Scientist: The target is a GntR family transcriptional regulator from Bacilli, possibly a single domain of it: MSFLINNRDPVYLQVVRYFKERIATGELAGGQEIPSRRELAGLLKINPNTAQKAYKEMEEQGLIYTERNFPSRVTTDEKILNGVREELIQEAVDAFILAVKPIQVPVDELVDIVKKNYLTEEK

The starting binder is a nanobody, numbered sequentially along its chain: QVQLQESGGGLVEAGGSLRLSCLGSGLFNIFSALGWFRQAPGKEREFVASITLATGITNYADSVKGRFTISRDNAKNTVYLQMSSLKPEDTAVYYCAGQMLNQWLVWGQGTQVTVSS

The predicted pose of the binder on its target:
């Protein structure tokens, strides 16, 4: 458990975050089928109730929908899909600023460092 | 169910080439990365190569850099390992694996690669 999933956050929220990341990158497209709760629990080796709680949370956030007797699917609502991407970008920016602000790097220098590293990794 | 199945193993002479395939069934795109591992007799399973699905970024073990290439075909739910300049030391069972939550959780049954001198 601890080496698979961090032990600071509830497991079901870590599962929700994983799916948000896949949605933000476009690997899980709008309307795409996702595993059943039972299959996910087996794949991740987690309690089925934890998988159910993760899926319920995603449904409440509008990230997925499930029709009776059909597989769960990623939402097709573009506002929700774009919102997930924006949320994850903003969280990364906030964490970055929190970490580097005490070092007091001039803003222009900081921007140049970020741009160089971002473009190099995309090659 | 999400499953991985390797194919393409066999016997090949040193210096030869072989292409392994890993076919995913089910919801292949739930993985954050796909990879190849290998295990020689009496040794621990070792990392060979991986490809991150979102970015296409690849990683290779030092022992195979320049000789092996990992690639994917999303339309066919398939990942490939192109192996060239094969050496007897590459003899092993090769496993395909799928990564979720930064861990290699789903494994194929493996395919034998034997490189004769």
């Amino acid at each position: 458990m601890s080496f698979l999933i961090n032990n600071r956050d509830p497991v079901y929220l870590q599962v929700v975050r994983y799916f948000k990341e896949r949605i933000a990158t476009g690997e899980l497209a709008g309307g795409q089928e996702i595993p059943s709760r039972r299959e996910l629990a087996g794949l991740l080796k987690i309690n089925p109730n934890t998988a159910q709680k993760a899926y319920k949370e995603m449904e409440e956030q509008g990230l997925i929908y499930t029709e009776r007797n059909f597989p769960s699917r990623v939402t097709t609502d573009e506002k929700i899909l774009n919102g997930v991407r924006e949320e994850l970008i903003q969280e990364a920016v906030d964490a970055f600023i929190l970490a580097v602000k005490p070092i007091q790097v001039p803003v222009d220098e900081l921007v140049d460092i970020v741009k160089k590293n971002y473009l190099t990794e995309e090659k | 169910q999400v499953q991985l199945q390797e194919s393409g193993g066999g016997l090949v002479e040193a210096g030869g080439s072989l292409r392994l395939s890993c076919l995913g069934s089910g919801l292949f795109n739930i993985f954050s990365a796909l990879g190849w591992f290998r295990q020689a007799p009496g040794k621990e399973r070792e990392f060979v190569a991986s490809i991150t699905l979102a970015t296409g970024i690849t990683n290779y073990a030092d022992s195979v850099k320049g000789r092996f290439t990992i690639s994917r075909d999303n339309a066919k739910n398939t990942v490939y390992l192109q192996m060239s300049s094969l050496k007897p030391e590459d003899t092993a069972v090769y496993y395909c694996a799928g990564q979720m939550l930064n861990q290699w959780l789903v494994w194929g049954q493996g395919t034998q690669v034997t490189v004769s001198s």

Colleague: All structures and effects here are computed predictions, with no binding measurements behind them.

Scientist: In the binder's CDR1, Leu27 rests against target Glu33, Ile34 and Pro35, while Phe31 grazes Tyr18 and Arg22. What do p.Leu27Lys and p.Phe31Ala together do to affinity?

Colleague: They sharply reduce predicted affinity, leaving no reliable pose. Lysine may suit that partly nonpolar patch poorly, or the loop may need its phenylalanine, but the pair cannot be separated.

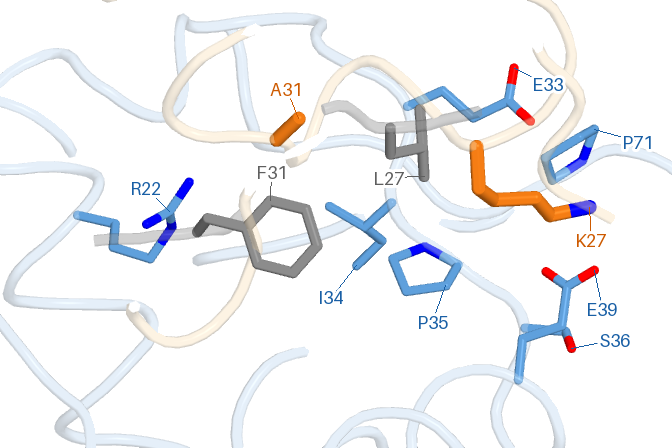
The p.Leu27Lys and p.Phe31Ala sites near target Arg22, Glu33, Ile34 and Pro35, with old side chains gray, new ones orange and target residues blue. Throughout, dashed lines are the polar contacts of just the one model drawn; the description keeps to bonds found in a majority of the models.

Scientist: Binder Asn29, also in CDR1, only brushes target Arg22, Glu27, Leu28 and Gln32. Does p.Asn29Ser compromise binding?

Colleague: Yes, in the prediction. Yet serine hydrogen-bonds to target Gln32 and the Glu27 backbone, and binder Ile30 gains contact with target Phe19 and Leu28. These contacts don't explain the decline.

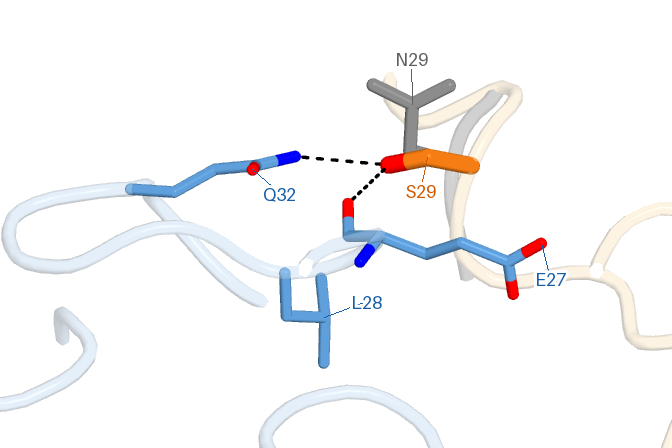
The p.Asn29Ser site beside target Glu27, Leu28 and Gln32.

Scientist: Binder Ser32 in CDR1 lies against target Tyr18 and makes a backbone hydrogen bond to it; Thr52 in CDR2 has no consistent target contact. Is the p.Ser32Ala, p.Thr52Glu mutant predicted to strengthen or weaken binding?

Colleague: To strengthen it, and it becomes the running best. Ala32 keeps both interactions, and Glu52 makes no lasting contact. A methyl may suit the aromatic ring better than a hydroxyl, but either substitution could be responsible.

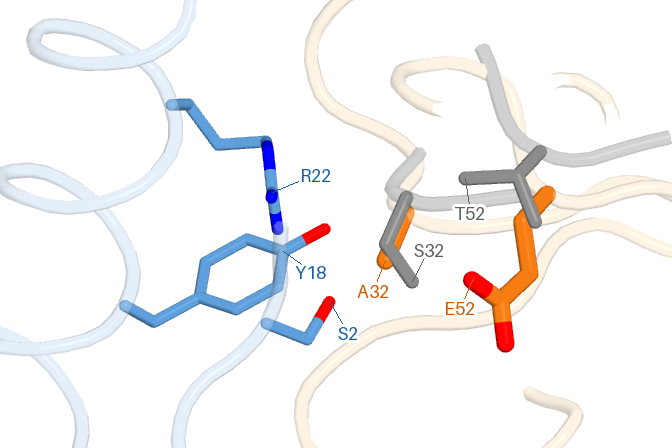
The p.Ser32Ala and p.Thr52Glu sites, with target Tyr18 and Arg22.

Scientist: Binder Asn102 in CDR3 skims target Ile5. How does p.Asn102Gly compare with the running best?

Colleague: It probably matches it, and isn't kept. Glycine grazes target Phe3, while binder Val2 loses contact with target Leu43. The asparagine side chain seems to contribute little.

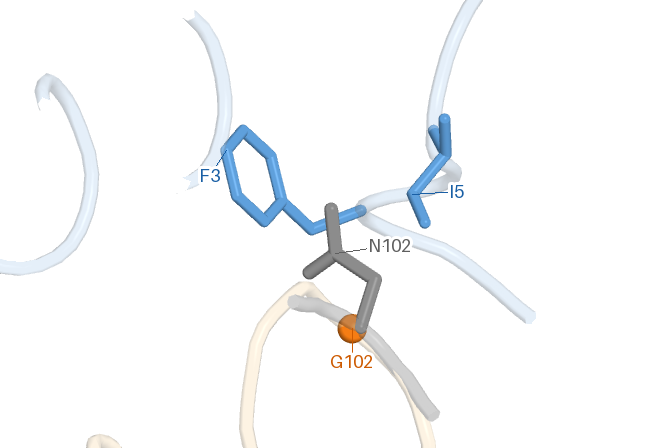
The p.Asn102Gly site near target Phe3 and Ile5.

Scientist: In the running best, binder Asn29 hydrogen-bonds to the backbone of target Glu27. What does p.Asn29Ile do to affinity?

Colleague: It lowers predicted affinity. Isoleucine meets target Leu28 and Gln32 and makes a backbone hydrogen bond to Arg22, while binder Ala54 gains packing and a backbone bond with target Glu27. Despite those gains, a branched side chain may strain this loop.

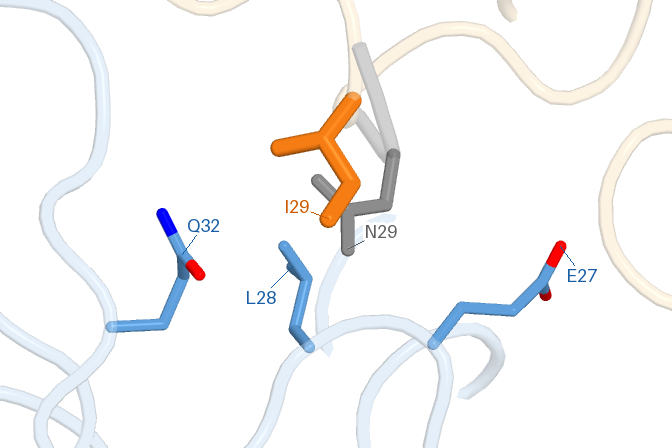
The p.Asn29Ile site beside target Glu27, Leu28 and Gln32.

Scientist: In CDR3, binder Met100 and Leu101 both contact target Tyr18 and Leu44, and Leu101 also reaches Ile5. Do p.Met100Val and p.Leu101Ile compromise binding?

Colleague: Yes, severely in the model, which finds no dependable pose. Both remain hydrophobic, so shape may matter: each now branches next to the backbone. Neither can be blamed individually.

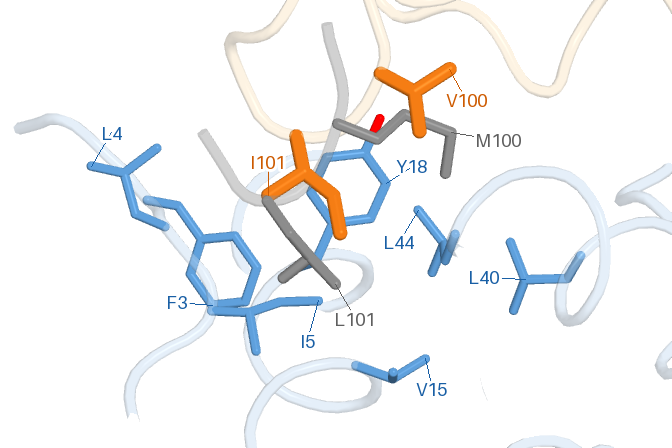
The p.Met100Val and p.Leu101Ile sites near target Ile5, Tyr18 and Leu44.

Scientist: Binder Leu105, further along CDR3, sits against target Leu43 and Leu44. Is p.Leu105Tyr predicted to strengthen or weaken binding?

Colleague: Neither, so leucine stays. Tyrosine holds on to target Leu44 alone, suggesting room for a ring but no reward for it.

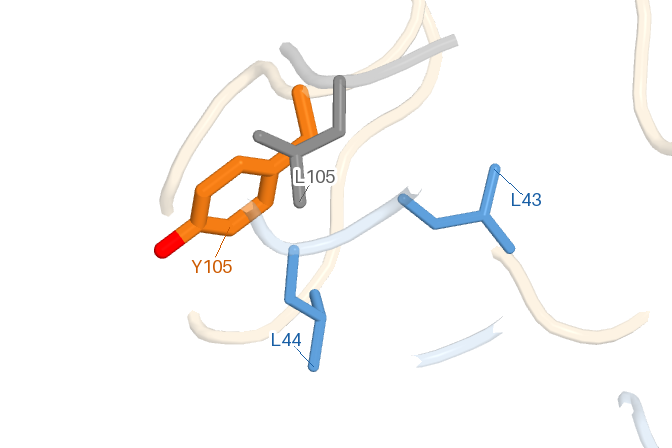
The p.Leu105Tyr site beside target Leu43 and Leu44.

Scientist: Binder Gln99 in CDR3 makes a backbone hydrogen bond to target Tyr18, and Met100 contacts Tyr18 and Leu44. Evaluate p.Gln99Phe with p.Met100Val.

Colleague: The mutant probably falls far below the running best, with no credible pose. Both poor mutants containing Val100 cast suspicion on it, though phenylalanine could also distort the loop.

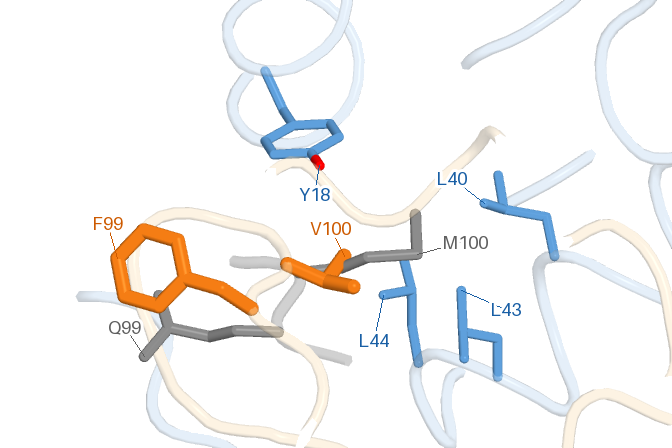
The p.Gln99Phe and p.Met100Val sites near target Tyr18, Leu40, Leu43 and Leu44.

Scientist: Binder Leu101 nestles among target Ile5, Tyr18 and Leu44. What does p.Leu101Trp do to affinity?

Colleague: Predicted affinity drops steeply, and the placement becomes uncertain. Tryptophan's double ring is probably too bulky for this hydrophobic recess.

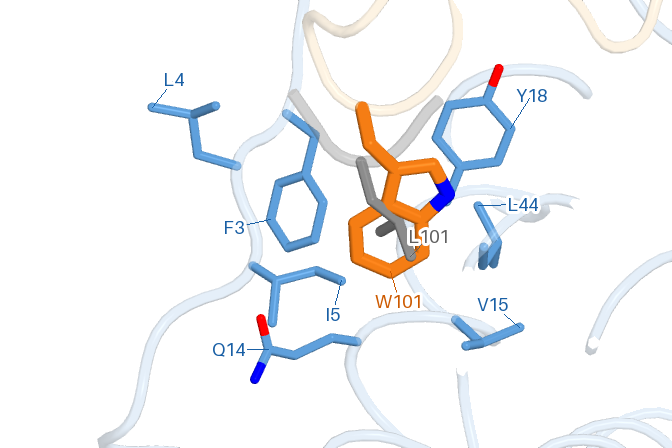
The p.Leu101Trp site among target Ile5, Val15, Tyr18 and Leu44.

Scientist: Binder Ala32 packs against target Tyr18 and bonds to it through the backbone. Does p.Ala32Tyr, combined with p.Leu101Phe in that same recess, compromise binding?

Colleague: No, the prediction matches the running best, which stays. Tyr32 keeps the hydrogen bond but leans on target Arg22. Phe101 retains leucine's partners and adds target Phe3 and Val15, while binder Met100 and Leu105 lose target Leu44. A single ring seems to fit, although one substitution might offset the other.

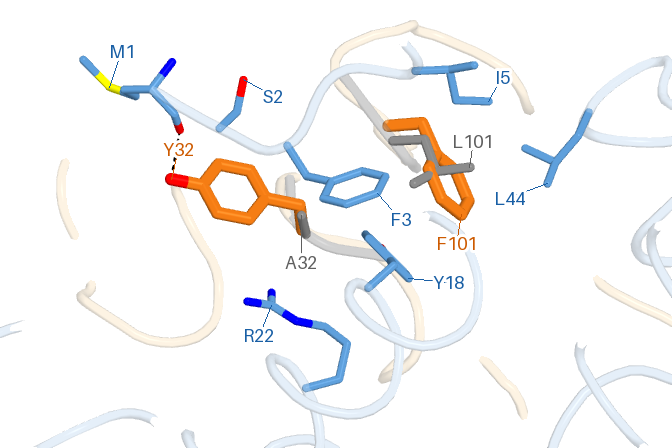
The p.Ala32Tyr and p.Leu101Phe sites, with target Phe3, Ile5, Tyr18, Arg22 and Leu44.

Scientist: Binder Ala54 in CDR2 rests on target Thr25. Is p.Ala54Gln predicted to strengthen or weaken binding?

Colleague: To weaken it greatly, with no trustworthy pose. The loop may approach the target too closely for a long polar side chain.

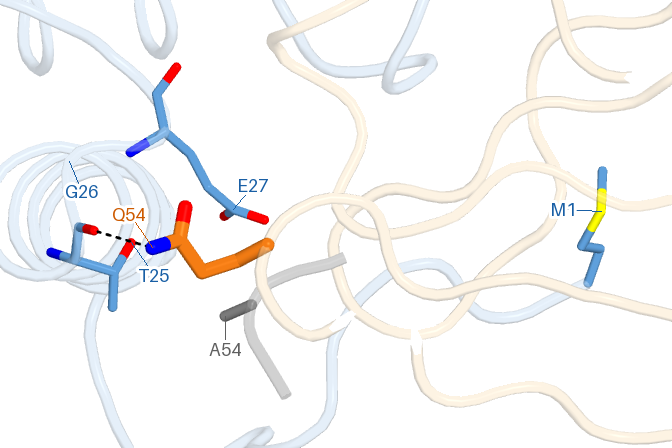
The p.Ala54Gln site near target Thr25, Gly26 and Glu27.

Scientist: Back at binder Asn29, with its hydrogen bond to the target's Glu27 backbone, how does p.Asn29Gly compare?

Colleague: It probably outperforms the running best, and takes its place. Glycine gives up that bond and only brushes target Arg22, Glu27 and Leu28. Since serine and isoleucine fared worse than asparagine, the loop may favor a backbone conformation that glycine adopts most easily.

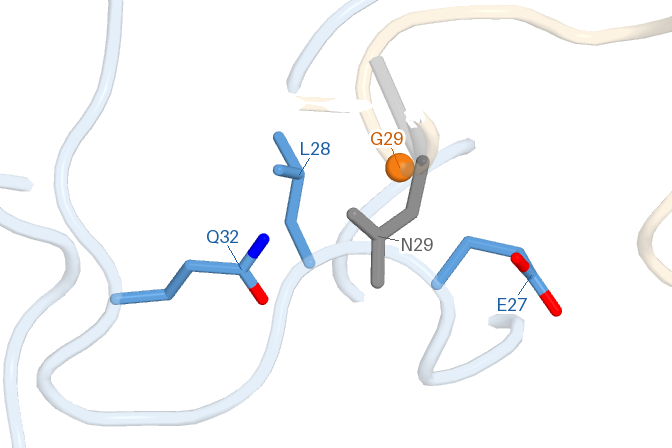
The p.Asn29Gly site beside target Glu27, Leu28 and Gln32.

Scientist: Binder Leu105 now contacts only target Leu44. What does p.Leu105Ile do to affinity?

Colleague: It leaves predicted affinity about the same and isn't adopted. Isoleucine shifts to target Leu43, apparently trading one hydrophobic contact for another.

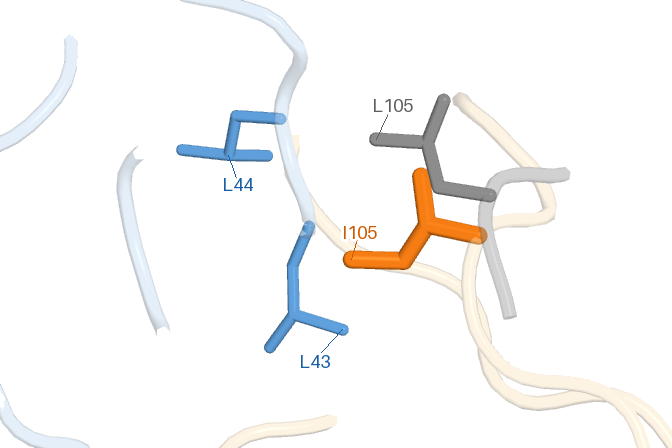
The p.Leu105Ile site beside target Leu43 and Leu44.

Scientist: Does p.Leu105Phe, replacing the same leucine against target Leu44, compromise binding?

Colleague: No, predicted binding is comparable, and leucine remains. Phenylalanine spans target Leu43 and Leu44, but as with tyrosine, extra bulk brings no evident benefit.

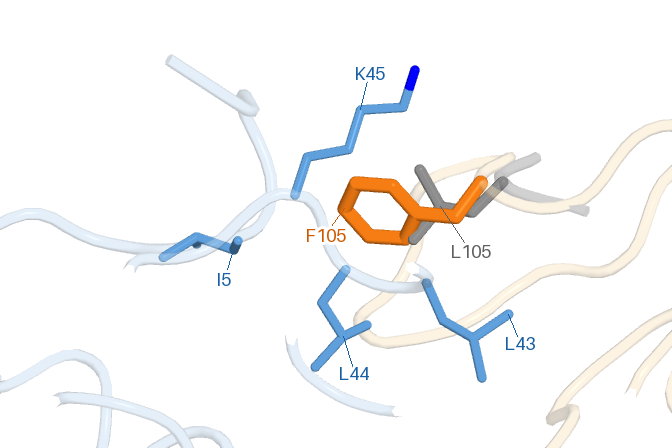
The p.Leu105Phe site near target Leu43, Leu44 and Lys45.

Scientist: Binder Met100 bridges target Tyr18 and Leu44. Is p.Met100Pro predicted to strengthen or weaken binding?

Colleague: To weaken it drastically; no convincing pose emerges. Proline lacks methionine's reach and constrains the backbone, either of which could disrupt CDR3.

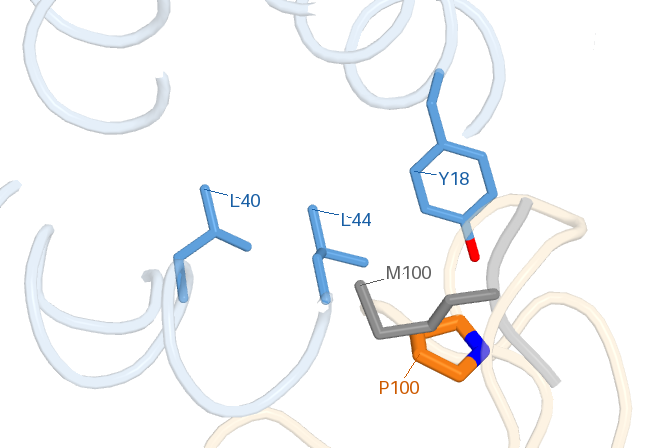
The p.Met100Pro mutant laid onto the earlier design's pose, near target Tyr18, Leu40 and Leu44.

Scientist: Evaluate p.Met100Asn at that same contact with target Tyr18 and Leu44.

Colleague: It probably underperforms the running best by a wide margin, again without a reliable pose. Asparagine is short and polar. Together with proline and the valine pairs, this suggests a need for a long, flexible, nonpolar side chain.

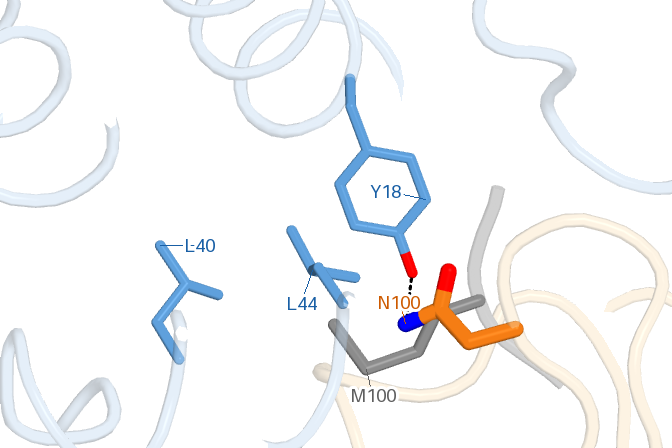
The p.Met100Asn site near target Tyr18, Leu40 and Leu44.

Scientist: Binder Leu101 currently touches target Tyr18 and Leu44. What does p.Leu101Arg do to affinity?

Colleague: It cuts predicted affinity heavily, and the model cannot place the binder with confidence. Burying a charge in this hydrophobic recess is likely to be costly.

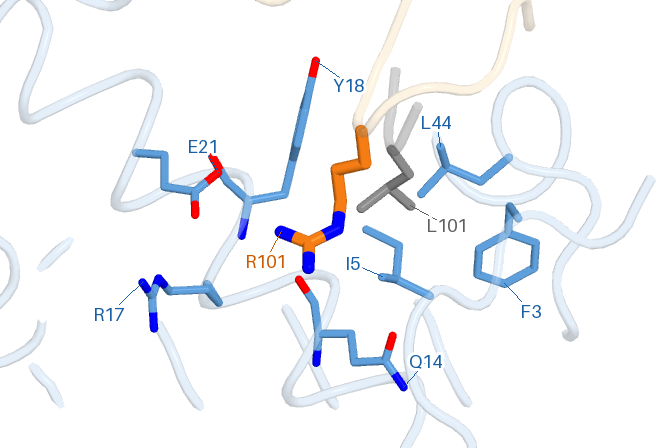
The p.Leu101Arg mutant laid onto the earlier design's pose, near target Ile5, Tyr18 and Leu44.

Scientist: Binder Ala32 has both packing and a backbone hydrogen bond with target Tyr18. Does p.Ala32Gly compromise binding?

Colleague: Yes, predicted binding declines. The bond survives but the packing disappears, suggesting that even a small side chain is useful here.

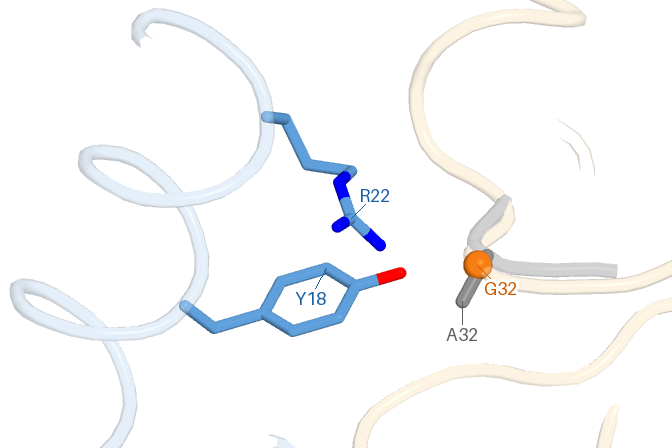
The p.Ala32Gly site beside target Tyr18 and Arg22.

Scientist: Binder Leu105 still lies against target Leu44. Is p.Leu105Val predicted to strengthen or weaken binding?

Colleague: To strengthen it, making this the running best. Valine moves to target Leu43, which binder Val2 releases, and binder Leu101 gains target Val15. Isoleucine also reached Leu43 without benefit, so valine's smaller size may be what lets CDR3 settle.

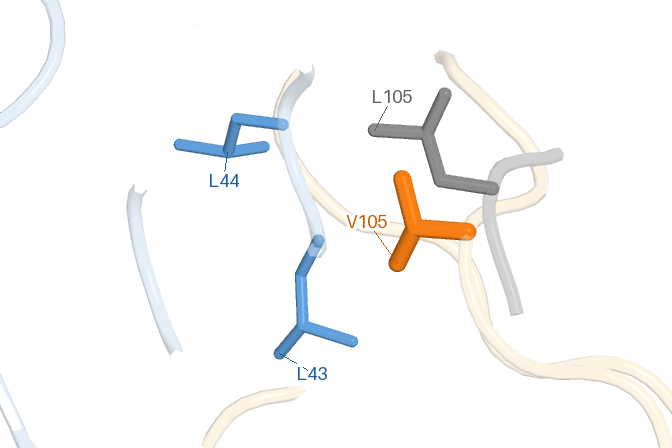
The p.Leu105Val site beside target Leu43 and Leu44.

Scientist: Which design is best overall?

Colleague: The one carrying p.Asn29Gly, p.Ser32Ala, p.Thr52Glu and p.Leu105Val. It is predicted to bind far better than the start, with moderate confidence in its interface: QVQLQESGGGLVEAGGSLRLSCLGSGLFGIFAALGWFRQAPGKEREFVASIELATGITNYADSVKGRFTISRDNAKNTVYLQMSSLKPEDTAVYYCAGQMLNQWVVWGQGTQVTVSS

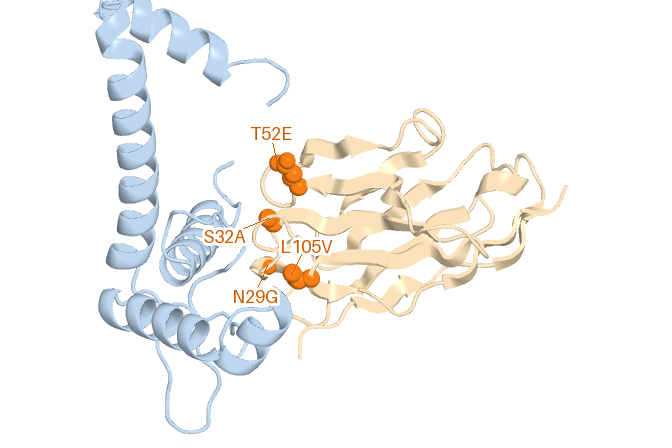
The final complex, with the target pale blue, the binder pale orange and side chains that differ from the start as orange spheres.

Scientist: What does this target want from a binder?

Colleague: The predictions favor an interface centered on target Tyr18, hydrogen-bonded by the backbones of binder Ile30, Ala32 and Gln99. Beside it they favor flexible, nonpolar Met100, and Leu101 filling the recess of target Ile5, Val15, Tyr18 and Leu44, where phenylalanine may also fit.

Around that center, they favor binder glycine at 29, alanine at 32, small Ala54 against target Thr25, and compact Val105 against target Leu43. Binder Leu27 covers target Glu33 and Ile34, and framework Arg72 forms a salt bridge with target Glu27, though neither was tested alone.

On the binder, they argue against short or rigid replacements at 100, tryptophan or arginine at 101, glutamine at 54, glycine at 32, serine or isoleucine at 29, and replacing Leu27 and Phe31 together with lysine and alanine. Fit appears to matter more than added contacts.